Side-chain substitutions in a two-helix minibinder modelled against a Stage 0 sporulation protein A homolog

The site considered here poses a mixed chemical problem: a greasy surface made of aromatic, aliphatic and proline side chains lies directly beside a cluster of acidic ones. A binder must bury nonpolar surface against the first and offer positive charge to the second, without placing either kind of side chain where the other belongs. The target is the Stage 0 sporulation protein A homolog from Bacillota, a relative of the response regulator that controls entry into sporulation; the sequence used may be one domain of it. All structures and all changes in binding were computed with a predictive model, and none was measured in the laboratory.

Target sequence: MRKILIADDEISLRFLISETLDDDDSEIYQAKDGQEALELVYEKKPDLLILDVMMPKLTGYEVIEKLGTDKGNMKIMLLTAKAQLSDREKAMESGADYFLTKPFSPMELLDKVDNIFQLHSKKEEEL
Starting binder, 70 residues: MRKFKTRKKFDPKDDIVLPILEELLEENIKELKEVKGKDPKLEEIIEERIEFLIYRIEEYIELIKKELNQ

In silico complex, binder last:
Amino acid sequence: MRKILIADDEISLRFLISETLDDDDSEIYQAKDGQEALELVYEKKPDLLILDVMMPKLTGYEVIEKLGTDKGNMKIMLLTAKAQLSDREKAMESGADYFLTKPFSPMELLDKVDNIFQLHSKKEEEL
Amino acid sequence: MRKFKTRKKFDPKDDIVLPILEELLEENIKELKEVKGKDPKLEEIIEERIEFLIYRIEEYIELIKKELNQ
């Protein structure tokens, strides 16, 4: 059972992501802002946090910072509004494990998430 | 590669999902018409979203049919 938390304040995108990833082997949780995201990480202990950078209350970067080592083995994928070099470097320095540039297609999202869950510490990177 | 696994259970009380999917489909069709011939990469992304939304709507319709026959 794959536990996925989606944190994004944009309702349409959050729903699109949820429906793209939803299947019988997944449990999807949703957060509308950074504070709720932080609370649900502790409550639900998801395997993957899909985290938008720009959110009310706590930004995606602030959520990662507040988690610190409490992140444990959870993987974090940041959603960035643009694939600029400076934005990607900041995302990589933040402690996020993966990132995905907006706009993205359902297939890009599904492939990225499937690769994250199929990866073990011993598996080579496919990208 | 996209997996075709779906929910085996649908709650009819939460049938707001199908109208939301239809609204998203309309929005993406409208956006596609606006960007056609202007941004090939965005166009491809939107086309794939439309394909996914149609697929998902069809899956939801099948789930509703199964629930109504039980």
């Amino acid at each position: 059972m794959r536990k996925i938390l989606i944190a994004d304040d944009e309702i349409s995108l959050r729903f699109l992501i949820s429906e793209t990833l939803d299947d019988d082997d997944s449990e999807i949780y949703q957060a509308k802002d950074g504070q709720e995201a932080l609370e649900l990480v502790y409550e639900k202990k998801p395997d993957l946090l899909i985290l938008d950078v720009m959110m009310p209350k706590l930004t995606g970067y602030e959520v990662i910072e507040k988690l610190g080592t409490d992140k444990g083995n959870m993987k974090i994928m940041l959603l960035t509004a643009k694939a600029q070099l400076s934005d990607r470097e900041k995302a990589m320095e933040s402690g996020a494990d993966y990132f995905l540039t907006k706009p993205f297609s359902p297939m890009e999202l599904l492939d990225k998430v499937d690769n994250i869950f199929q990866l073990h510490s011993k598996k080579e990177e496919e990208l | 590669m996209r997996k075709f696994k779906t929910r085996k259970k649908f709650d009819p009380k939460d049938d707001i999902v199908l109208p939301i999917l239809e609204e998203l489909l309309e929005e993406n069709i409208k956006e596609l018409k606006e960007v056609k011939g202007k941004d090939p990469k965005l166009e491809e992304i939107i086309e794939e979203r439309i394909e996914f939304l149609i697929y998902r709507i069809e899956e939801y319709i099948e789930l509703i049919k199964k629930e109504l026959n039980q």

On the target, Phe15, Leu16, Pro103, Phe104, Pro106 and Met107 supply most of the nonpolar surface, and Glu19, Asp22, Asp23 and Asp24 supply the acidic edge. In the starting binder, an N-terminal loop carried Arg2, Lys5, Arg7 and Lys8 toward Met107 and the aspartates. Helix 1 placed Ile20 and Leu24 on Phe15, and helix 2 ran Leu42, Ile45, Glu48, Arg49, Phe52 and Arg56 along the target from Pro103 to Glu19. Each mutant below was built from the current lead, meaning the best design up to that point, and was compared with it.

When Val17Ala+Leu53Glu+Arg56Met was put into the starting binder, predicted affinity for the target fell by a large margin, and the lead was unchanged. Arg56, on helix 2, had formed a salt bridge with target Glu19, while Val17 and Leu53 made only marginal contact with Glu19 and Leu16. The mutant gave no reliable complex, so its new contacts cannot be read. Exchanging a positive charge for methionine while adding a glutamate near an acidic residue probably hurt, but the three mutations were not separated.

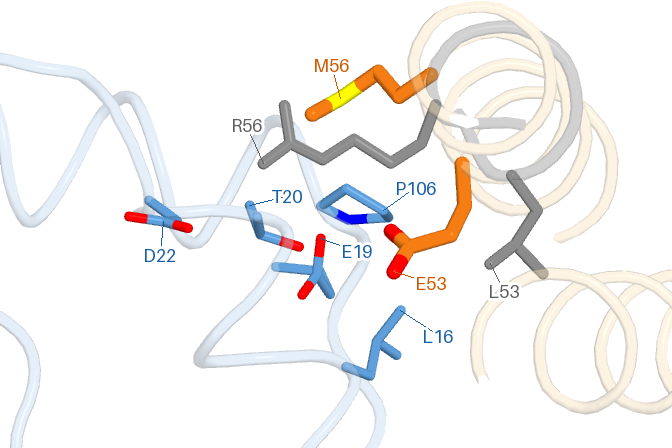
Close-up of Arg56Met and Leu53Glu laid onto the earlier design's pose, with the old side chains gray, the new ones orange and target residues Leu16, Glu19, Thr20, Asp22 and Pro106 blue. Each close-up shows one of several predicted models, with close polar atoms joined by dashes; the description keeps to bonds found in a majority of the models.

The next mutant carried Arg7Gln+Glu27Leu+Ile45Arg. Modelled affinity for the target: much worsened, so the lead stayed as it was. Arg7, in the loop, had paired with target Asp22; Glu27, on helix 1, lay at the fringe of Ser12; and Ile45, on helix 2, had packed against Pro103, Phe104 and Ser105. No dependable pose was obtained. A plausible reason is that arginine at position 45 put charge against a nonpolar surface, although the loss of charge at position 7 may have contributed.

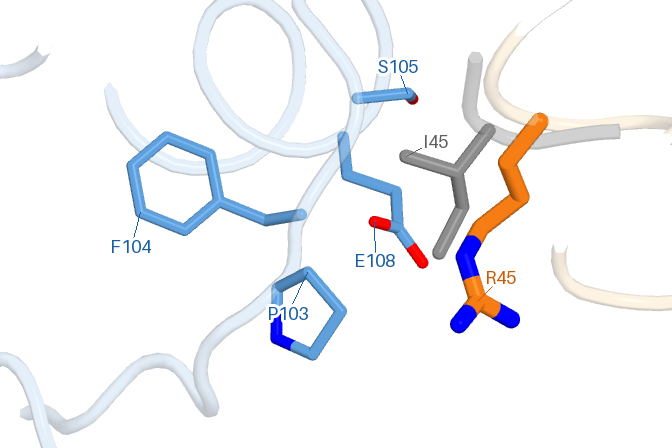
Close-up of Ile45Arg laid onto the earlier design's pose, with target residues Pro103, Phe104, Ser105 and Glu108.

It was Arg49Trp alone that was evaluated next, and the resulting binder was predicted to be a far tighter binder of the target than the lead, which it replaced. Arg49, on helix 2, had packed on target Leu16 and Pro106, with its side chain hydrogen-bonded to the backbone of Phe104. Trp49 kept all of these and added packing on Phe104 and Ser105. Nearby, Phe4 gained contact with Pro106, whereas Phe52 lost Leu16. The large aromatic ring probably suited this nonpolar surface better than a charged chain.

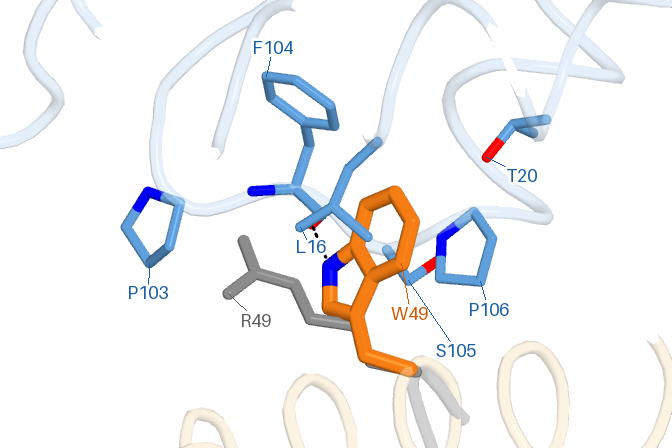
Close-up of Arg49Trp, with target residues Leu16, Thr20, Pro103, Phe104, Ser105 and Pro106.

Calculations on Lys8His+Ile20Leu+Trp49Tyr indicated that this combination strongly disfavored complex formation with the target, and the current lead was retained. Before the change, Lys8 lay against target Asp24, Ile20 packed on Phe15, and Trp49 covered Leu16, Phe104, Ser105 and Pro106. The modelled complex was too uncertain to compare contacts. Tyrosine is aromatic but smaller than tryptophan, and may have covered less of the surface; the histidine and leucine mutations could also have played a part.

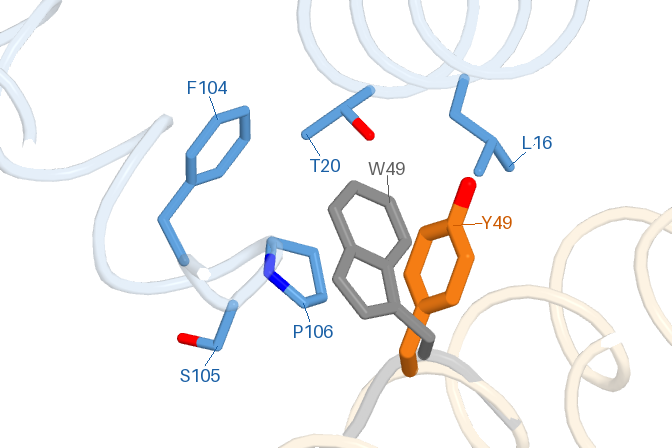
Close-up of Trp49Tyr laid onto the earlier design's pose, with target residues Leu16, Thr20, Phe104, Ser105 and Pro106.

The predicted outcome of Arg2Pro+Ile20Leu+Tyr60Thr was no real change in binding to the target, and the mutant was not carried forward. Pro2 lost the contact that Arg2 had made with target Met107. Leu20 still packed on Phe15, as Ile20 had, and position 60, near the end of helix 2, touched nothing steadily before or after. Leucine and isoleucine are similar in size and polarity, which probably explains why Phe15 accepted either here. The result also makes Ile20Leu a less likely cause of the preceding mutant's loss.

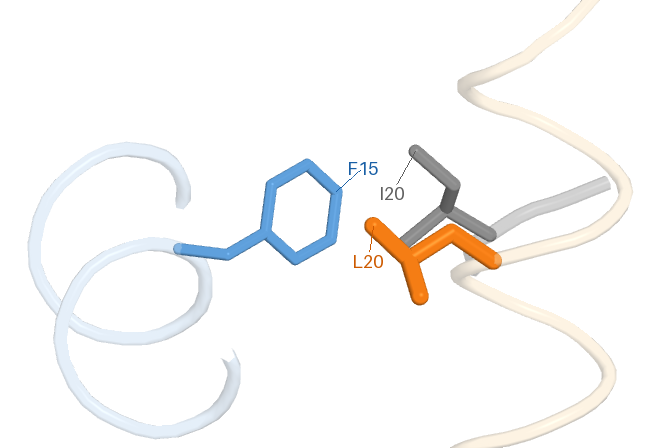
Close-up of Ile20Leu, with target residue Phe15.

When Arg56Lys was put into the current lead by itself, expected affinity for the target held about level, and the lead was kept. Arg56 had made a salt bridge with target Glu19; Lys56 made the same salt bridge and also packed on that residue. Both side chains are positively charged, so the essential pairing was probably preserved.

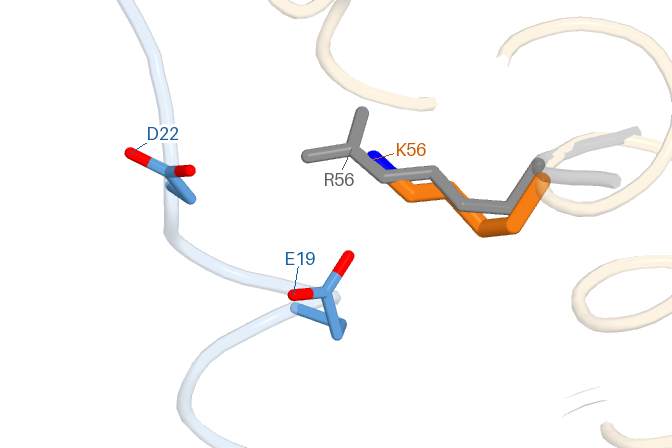
Close-up of Arg56Lys, with target residues Glu19 and Asp22.

Next came Ile45Leu+Glu48Gln, both on helix 2. Computed affinity for the target: much worsened, with no change of lead. Leu45 retained the packing of Ile45 on target Pro103, Phe104 and Ser105. Gln48 kept the hydrogen bond to Ser105 and the packing on Ser105 and Pro106, but lost Met107. At a distance, the salt bridge between binder Lys5 and target Asp114 disappeared. These modest differences do not account for so large a drop; the lost negative charge at position 48 may matter, but the pair was not separated.

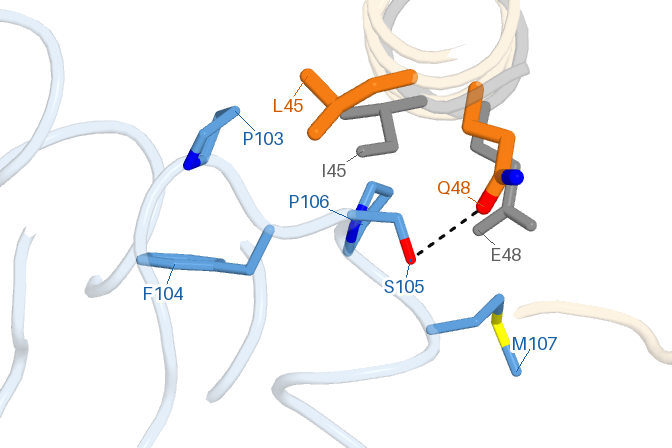
Close-up of Glu48Gln and Ile45Leu, with target residues Pro103, Phe104, Ser105, Pro106 and Met107.

It was Trp49Lys alone that was evaluated next, and the resulting binder was predicted to be a far looser binder of the target than the lead, which stood. Trp49 had packed on target Leu16, Phe104, Ser105 and Pro106 and hydrogen-bonded through its side chain to the backbone of Phe104. With lysine, the model settled on no trustworthy arrangement. A flexible, charged chain probably could not replace the broad nonpolar contact of the indole ring.

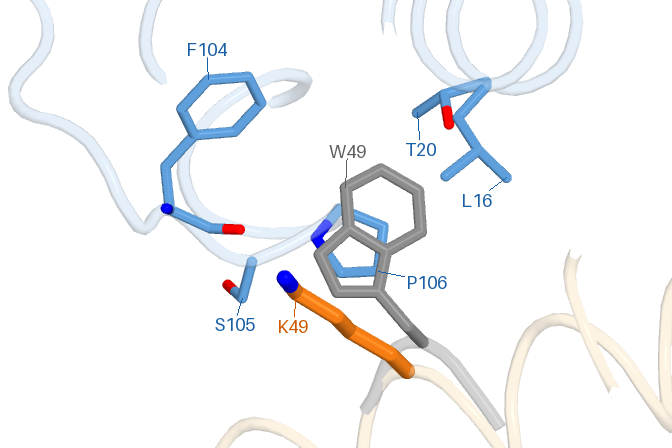
Close-up of Trp49Lys laid onto the earlier design's pose, with target residues Leu16, Thr20, Phe104, Ser105 and Pro106.

Calculations on Arg2Lys+Arg7Leu+Leu24Ser indicated that the combination disfavored complex formation with the target, and the lead was retained. Lys2 kept the contact with target Met107 and added Asp111. Leu7, however, lost the salt bridge of Arg7 with Asp22, and Ser24, on helix 1, kept only a trace of the packing of Leu24 on Phe15 and Leu16. Losing a charge beside an aspartate and a nonpolar chain beside Phe15 offers a reasonable explanation, though the shares are unknown.

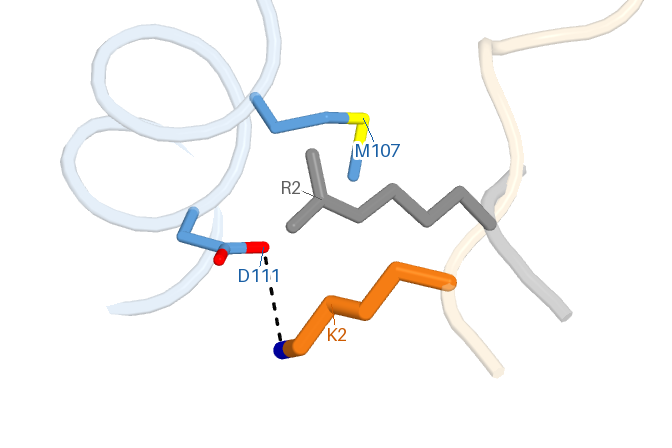
Close-up of Arg2Lys, with target residues Met107 and Asp111.

The predicted outcome of Lys5Arg+Lys9Asn+Arg56Lys was a gain in binding to the target, and this mutant became the current lead. Lys5, in the loop, had packed on target Asp23 and Leu110 and bridged Asp23 and Asp114, despite lying near the like-charged Arg2 of the target; Arg5 retained only the packing on Asp23. Asn9 made no steady contact, as Lys9 had made none. Lys56 kept its salt bridge with Glu19 and added packing, and Tyr60 now packed there too. Since Arg56Lys alone had been neutral, the gain probably needed one or both loop mutations, but the contacts do not show how.

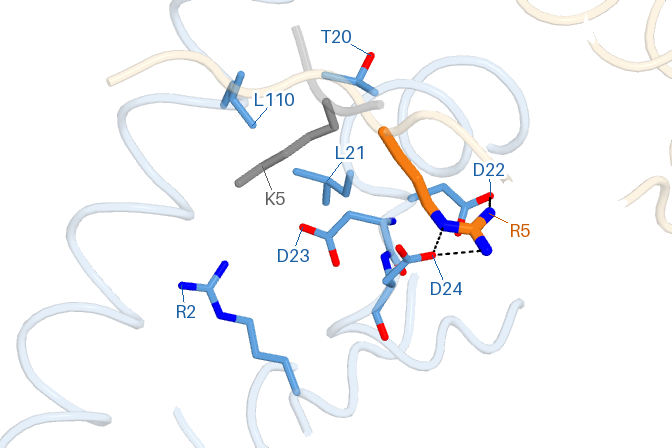
Close-up of Lys5Arg, with target residues Arg2, Thr20, Leu21, Asp22, Asp23, Asp24 and Leu110.

When Phe4Leu+Arg7Met+Ile45Val was put into this lead, modelled affinity for the target fell by a large margin, and the lead stayed. The binder shifted in its pose. Leu4 lost a marginal contact with target Leu110, Met7 lost the salt bridge of Arg7 with Asp22, and Val45 kept Pro103 and Phe104 but not Ser105. Tyr60 also left Glu19. The missing charge at position 7 and the shorter side chain at position 45 are both plausible contributors.

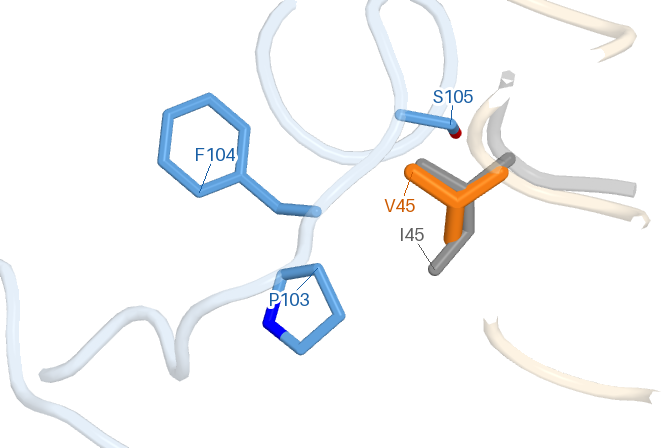
Close-up of Ile45Val, with target residues Pro103, Phe104 and Ser105.

Arg2Val+Leu21Gln followed. Predicted affinity for the target: worsened, and the lead was kept. Val2 still packed on target Met107. On helix 1, Gln21 still packed on Phe15, as Leu21 had, and gained a hydrogen bond to Glu19, while Lys56 lost its salt bridge with that same glutamate. A polar amide may be a poorer partner for Phe15 than leucine, and the new hydrogen bond evidently did not compensate for the combined changes.

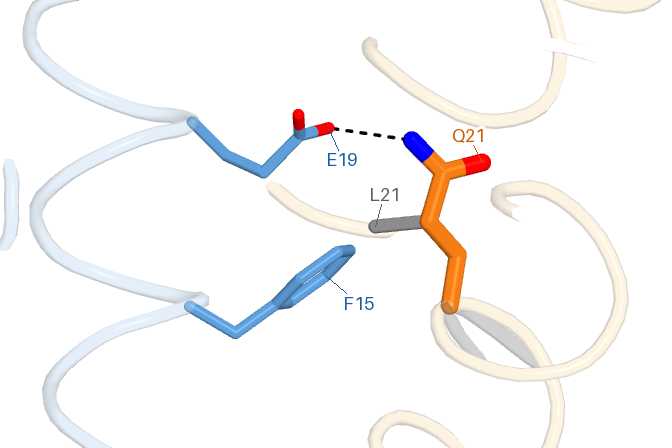
Close-up of Leu21Gln, with target residues Phe15 and Glu19.

It was Ile20Met+Glu43Gln that was evaluated next, and the resulting binder was predicted to be tighter than the lead, which it replaced. Met20 packed on target Phe15, as Ile20 had, and position 43, on helix 2, had no steady contact in either form. Elsewhere, the backbone of Lys8 gained a hydrogen bond to Asp22 and the side chain of Lys56 gained one to the backbone of Glu19, while Arg7 lost its salt bridge with Asp22 and Tyr60 lost its contacts with Glu19. Methionine's flexible nonpolar chain may suit Phe15, but the two mutations were not separated.

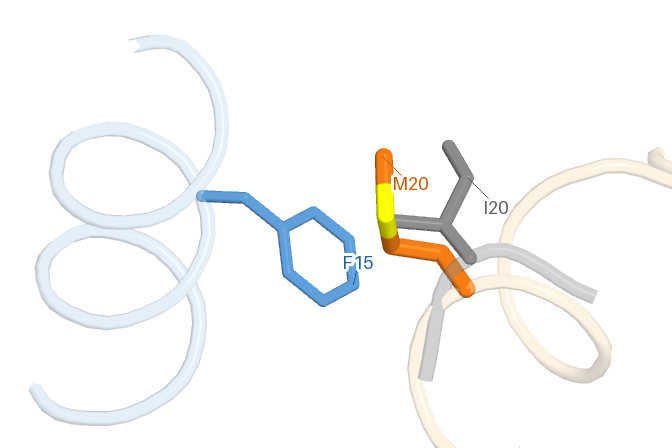
Close-up of Ile20Met, with target residue Phe15.

Calculations on Leu42Ile+Leu53Ala+Lys56Phe indicated that the combination strongly disfavored complex formation with the target, and the lead was retained. On helix 2, Leu42 had packed on target Pro103, Leu53 had grazed Leu16, and Lys56 had held Glu19 by a salt bridge, by packing and by a hydrogen bond to its backbone. The mutant's pose was not reliable enough to interpret. Phenylalanine cannot supply the positive charge that faced Glu19, which probably contributed.

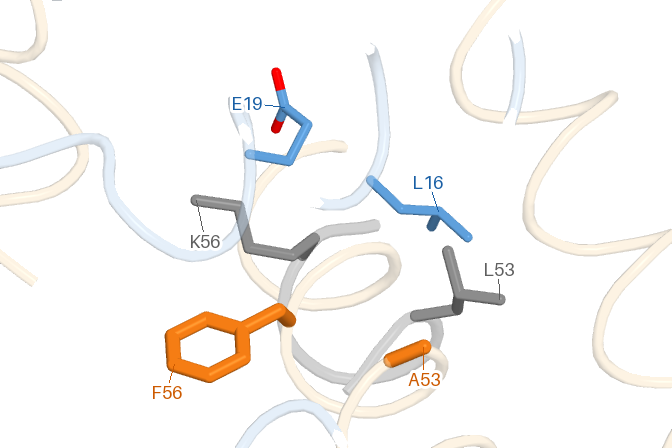
Close-up of Lys56Phe and Leu53Ala laid onto the earlier design's pose, with target residues Leu16 and Glu19.

The predicted outcome of Met1Ser+Arg5Lys+Phe52Leu was a gain in binding to the target, and the mutant became the current lead. Position 1 made no steady contact before or after. Lys5 kept the packing of Arg5 on target Asp23 and Leu110 and its salt bridges with Asp23 and Asp114, but not the hydrogen bond to the backbone of the target's Leu21. Leu52 kept Thr20 and Pro106 and gave up Glu19. Arg7 regained its salt bridge with Asp22, binder Leu21 reached Glu19, and Leu53 packed on Leu16, while Lys56 lost its salt bridge with Glu19. The smaller Leu52 may have allowed a better fit of its neighbors, but no single mutation can be credited.

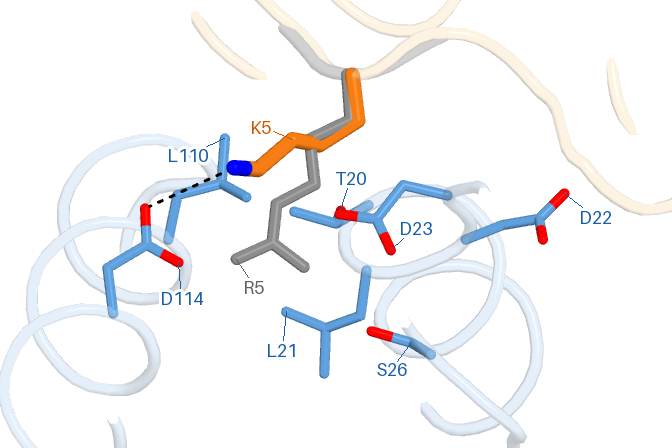
Close-up of Arg5Lys, with target residues Thr20, Leu21, Asp22, Asp23, Ser26, Leu110 and Asp114.

When Glu48Asp+Ile61Lys was put into this lead, computed affinity for the target held about level, and the lead was not replaced. Asp48 kept the packing on target Ser105 and Pro106 but lost the hydrogen bond to Ser105 and the contact with Met107. Position 61, late in helix 2, touched nothing steadily in either form. Aspartate is shorter but retains the negative charge, which may be why the change was tolerated.

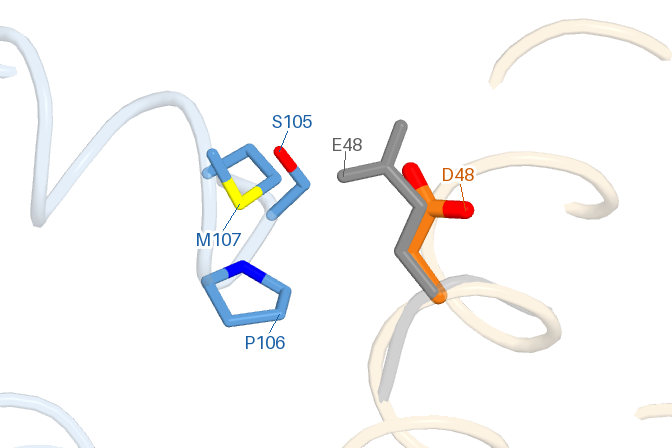
Close-up of Glu48Asp, with target residues Ser105, Pro106 and Met107.

The following mutant combined Pro19Ile+Glu48Asp+Leu52Phe. Expected affinity for the target: much worsened, and the lead stood. The pose shifted: Asp48 lost all steady contact, Phe52 merely grazed target Leu16 instead of packing on Thr20 and Pro106, and Phe4 left Pro106 and Met107. Position 19, near the start of helix 1, made no steady contact in either form. Because Glu48Asp had just been tolerated in other company, Pro19Ile, the bulkier Phe52 or their combination is the likelier source of the loss.

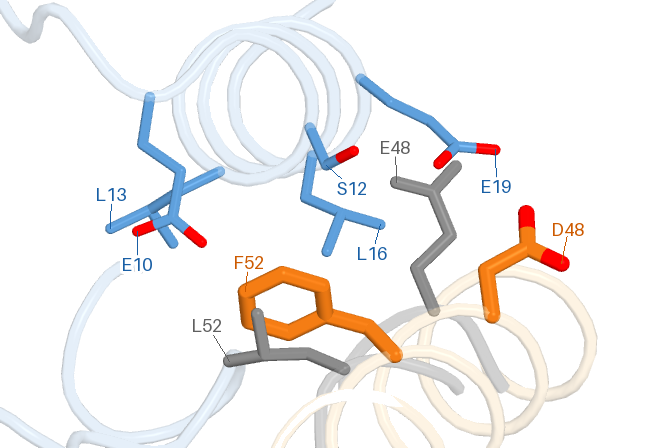
Close-up of Leu52Phe and Glu48Asp, with the old binder laid onto the new pose and target residues Glu10, Ser12, Leu13, Leu16 and Glu19.

It was Arg2Pro+Pro19Ile+Glu48Asp that was evaluated last, and the resulting binder was predicted to be far looser than the lead, which was retained. Neither Arg2 nor Pro19 had a steady contact to lose, whereas Glu48 had held Ser105, Pro106 and Met107 of the target. No credible pose emerged. Arg2Pro and Glu48Asp had each been tolerated within other combinations, so suspicion falls on Pro19Ile, perhaps because proline restrains the chain there; this was not tested alone.

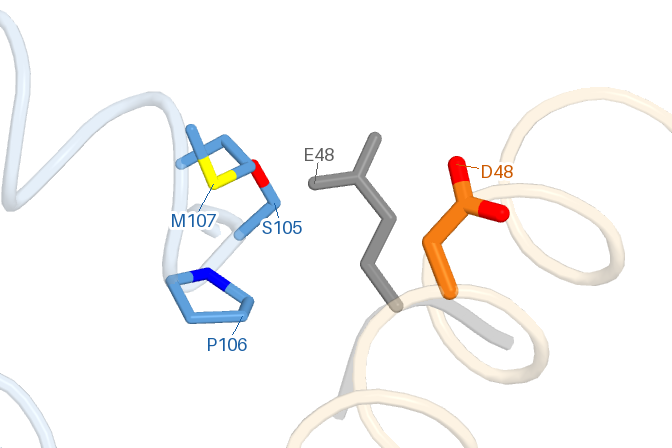
Close-up of Glu48Asp laid onto the earlier design's pose, with target residues Ser105, Pro106 and Met107.

The best design overall was therefore the Met1Ser+Arg5Lys+Phe52Leu mutant, predicted to bind far better than the starting binder. Relative to that start it carried Met1Ser+Lys9Asn+Ile20Met+Glu43Gln+Arg49Trp+Phe52Leu+Arg56Lys, with position 5 back at its original lysine.

Final binder: SRKFKTRKNFDPKDDIVLPMLEELLEENIKELKEVKGKDPKLQEIIEEWIELLIYKIEEYIELIKKELNQ

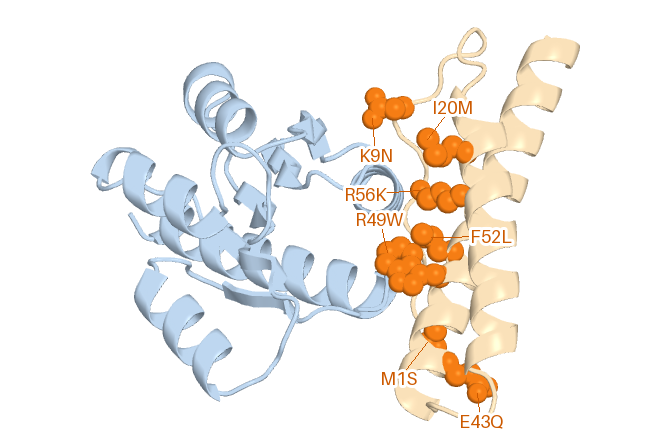
The whole final complex, with the target pale blue, the binder pale orange and the side chains that differ from the start shown as orange spheres.

Taken together, the predictions favor a binder that matches the two halves of this site separately. The clearest position is 49, where tryptophan spans target Leu16, Phe104, Ser105 and Pro106; arginine and lysine were each far worse in direct comparison, and tyrosine failed in company. Position 45 favors isoleucine against Pro103 and Phe104, since arginine, leucine and valine all appeared in much weaker mutants, though never alone. Around Phe15, nonpolar side chains are favored at positions 20, 21 and 24: methionine and leucine were compatible with position 20, while glutamine at 21 and serine at 24 accompanied losses. Leucine at 52 appears to fit the final arrangement better than phenylalanine, with the same reservation.

On the acidic edge, positive charge is favored at position 56 facing Glu19, where lysine and arginine were interchangeable, and at position 7 near Asp22, where every uncharged replacement came with a loss. Lysine or arginine can serve at position 5. Position 48 seems to prefer an acidic side chain beside Ser105, with glutamate making the fuller contact. The predictions advise against charge on the Pro103 and Phe104 surface, against nonpolar replacements opposite the acidic residues, and, more tentatively, against replacing Pro19, which makes no steady contact itself. Where mutations were made together, these preferences remain hypotheses to be tested one residue at a time.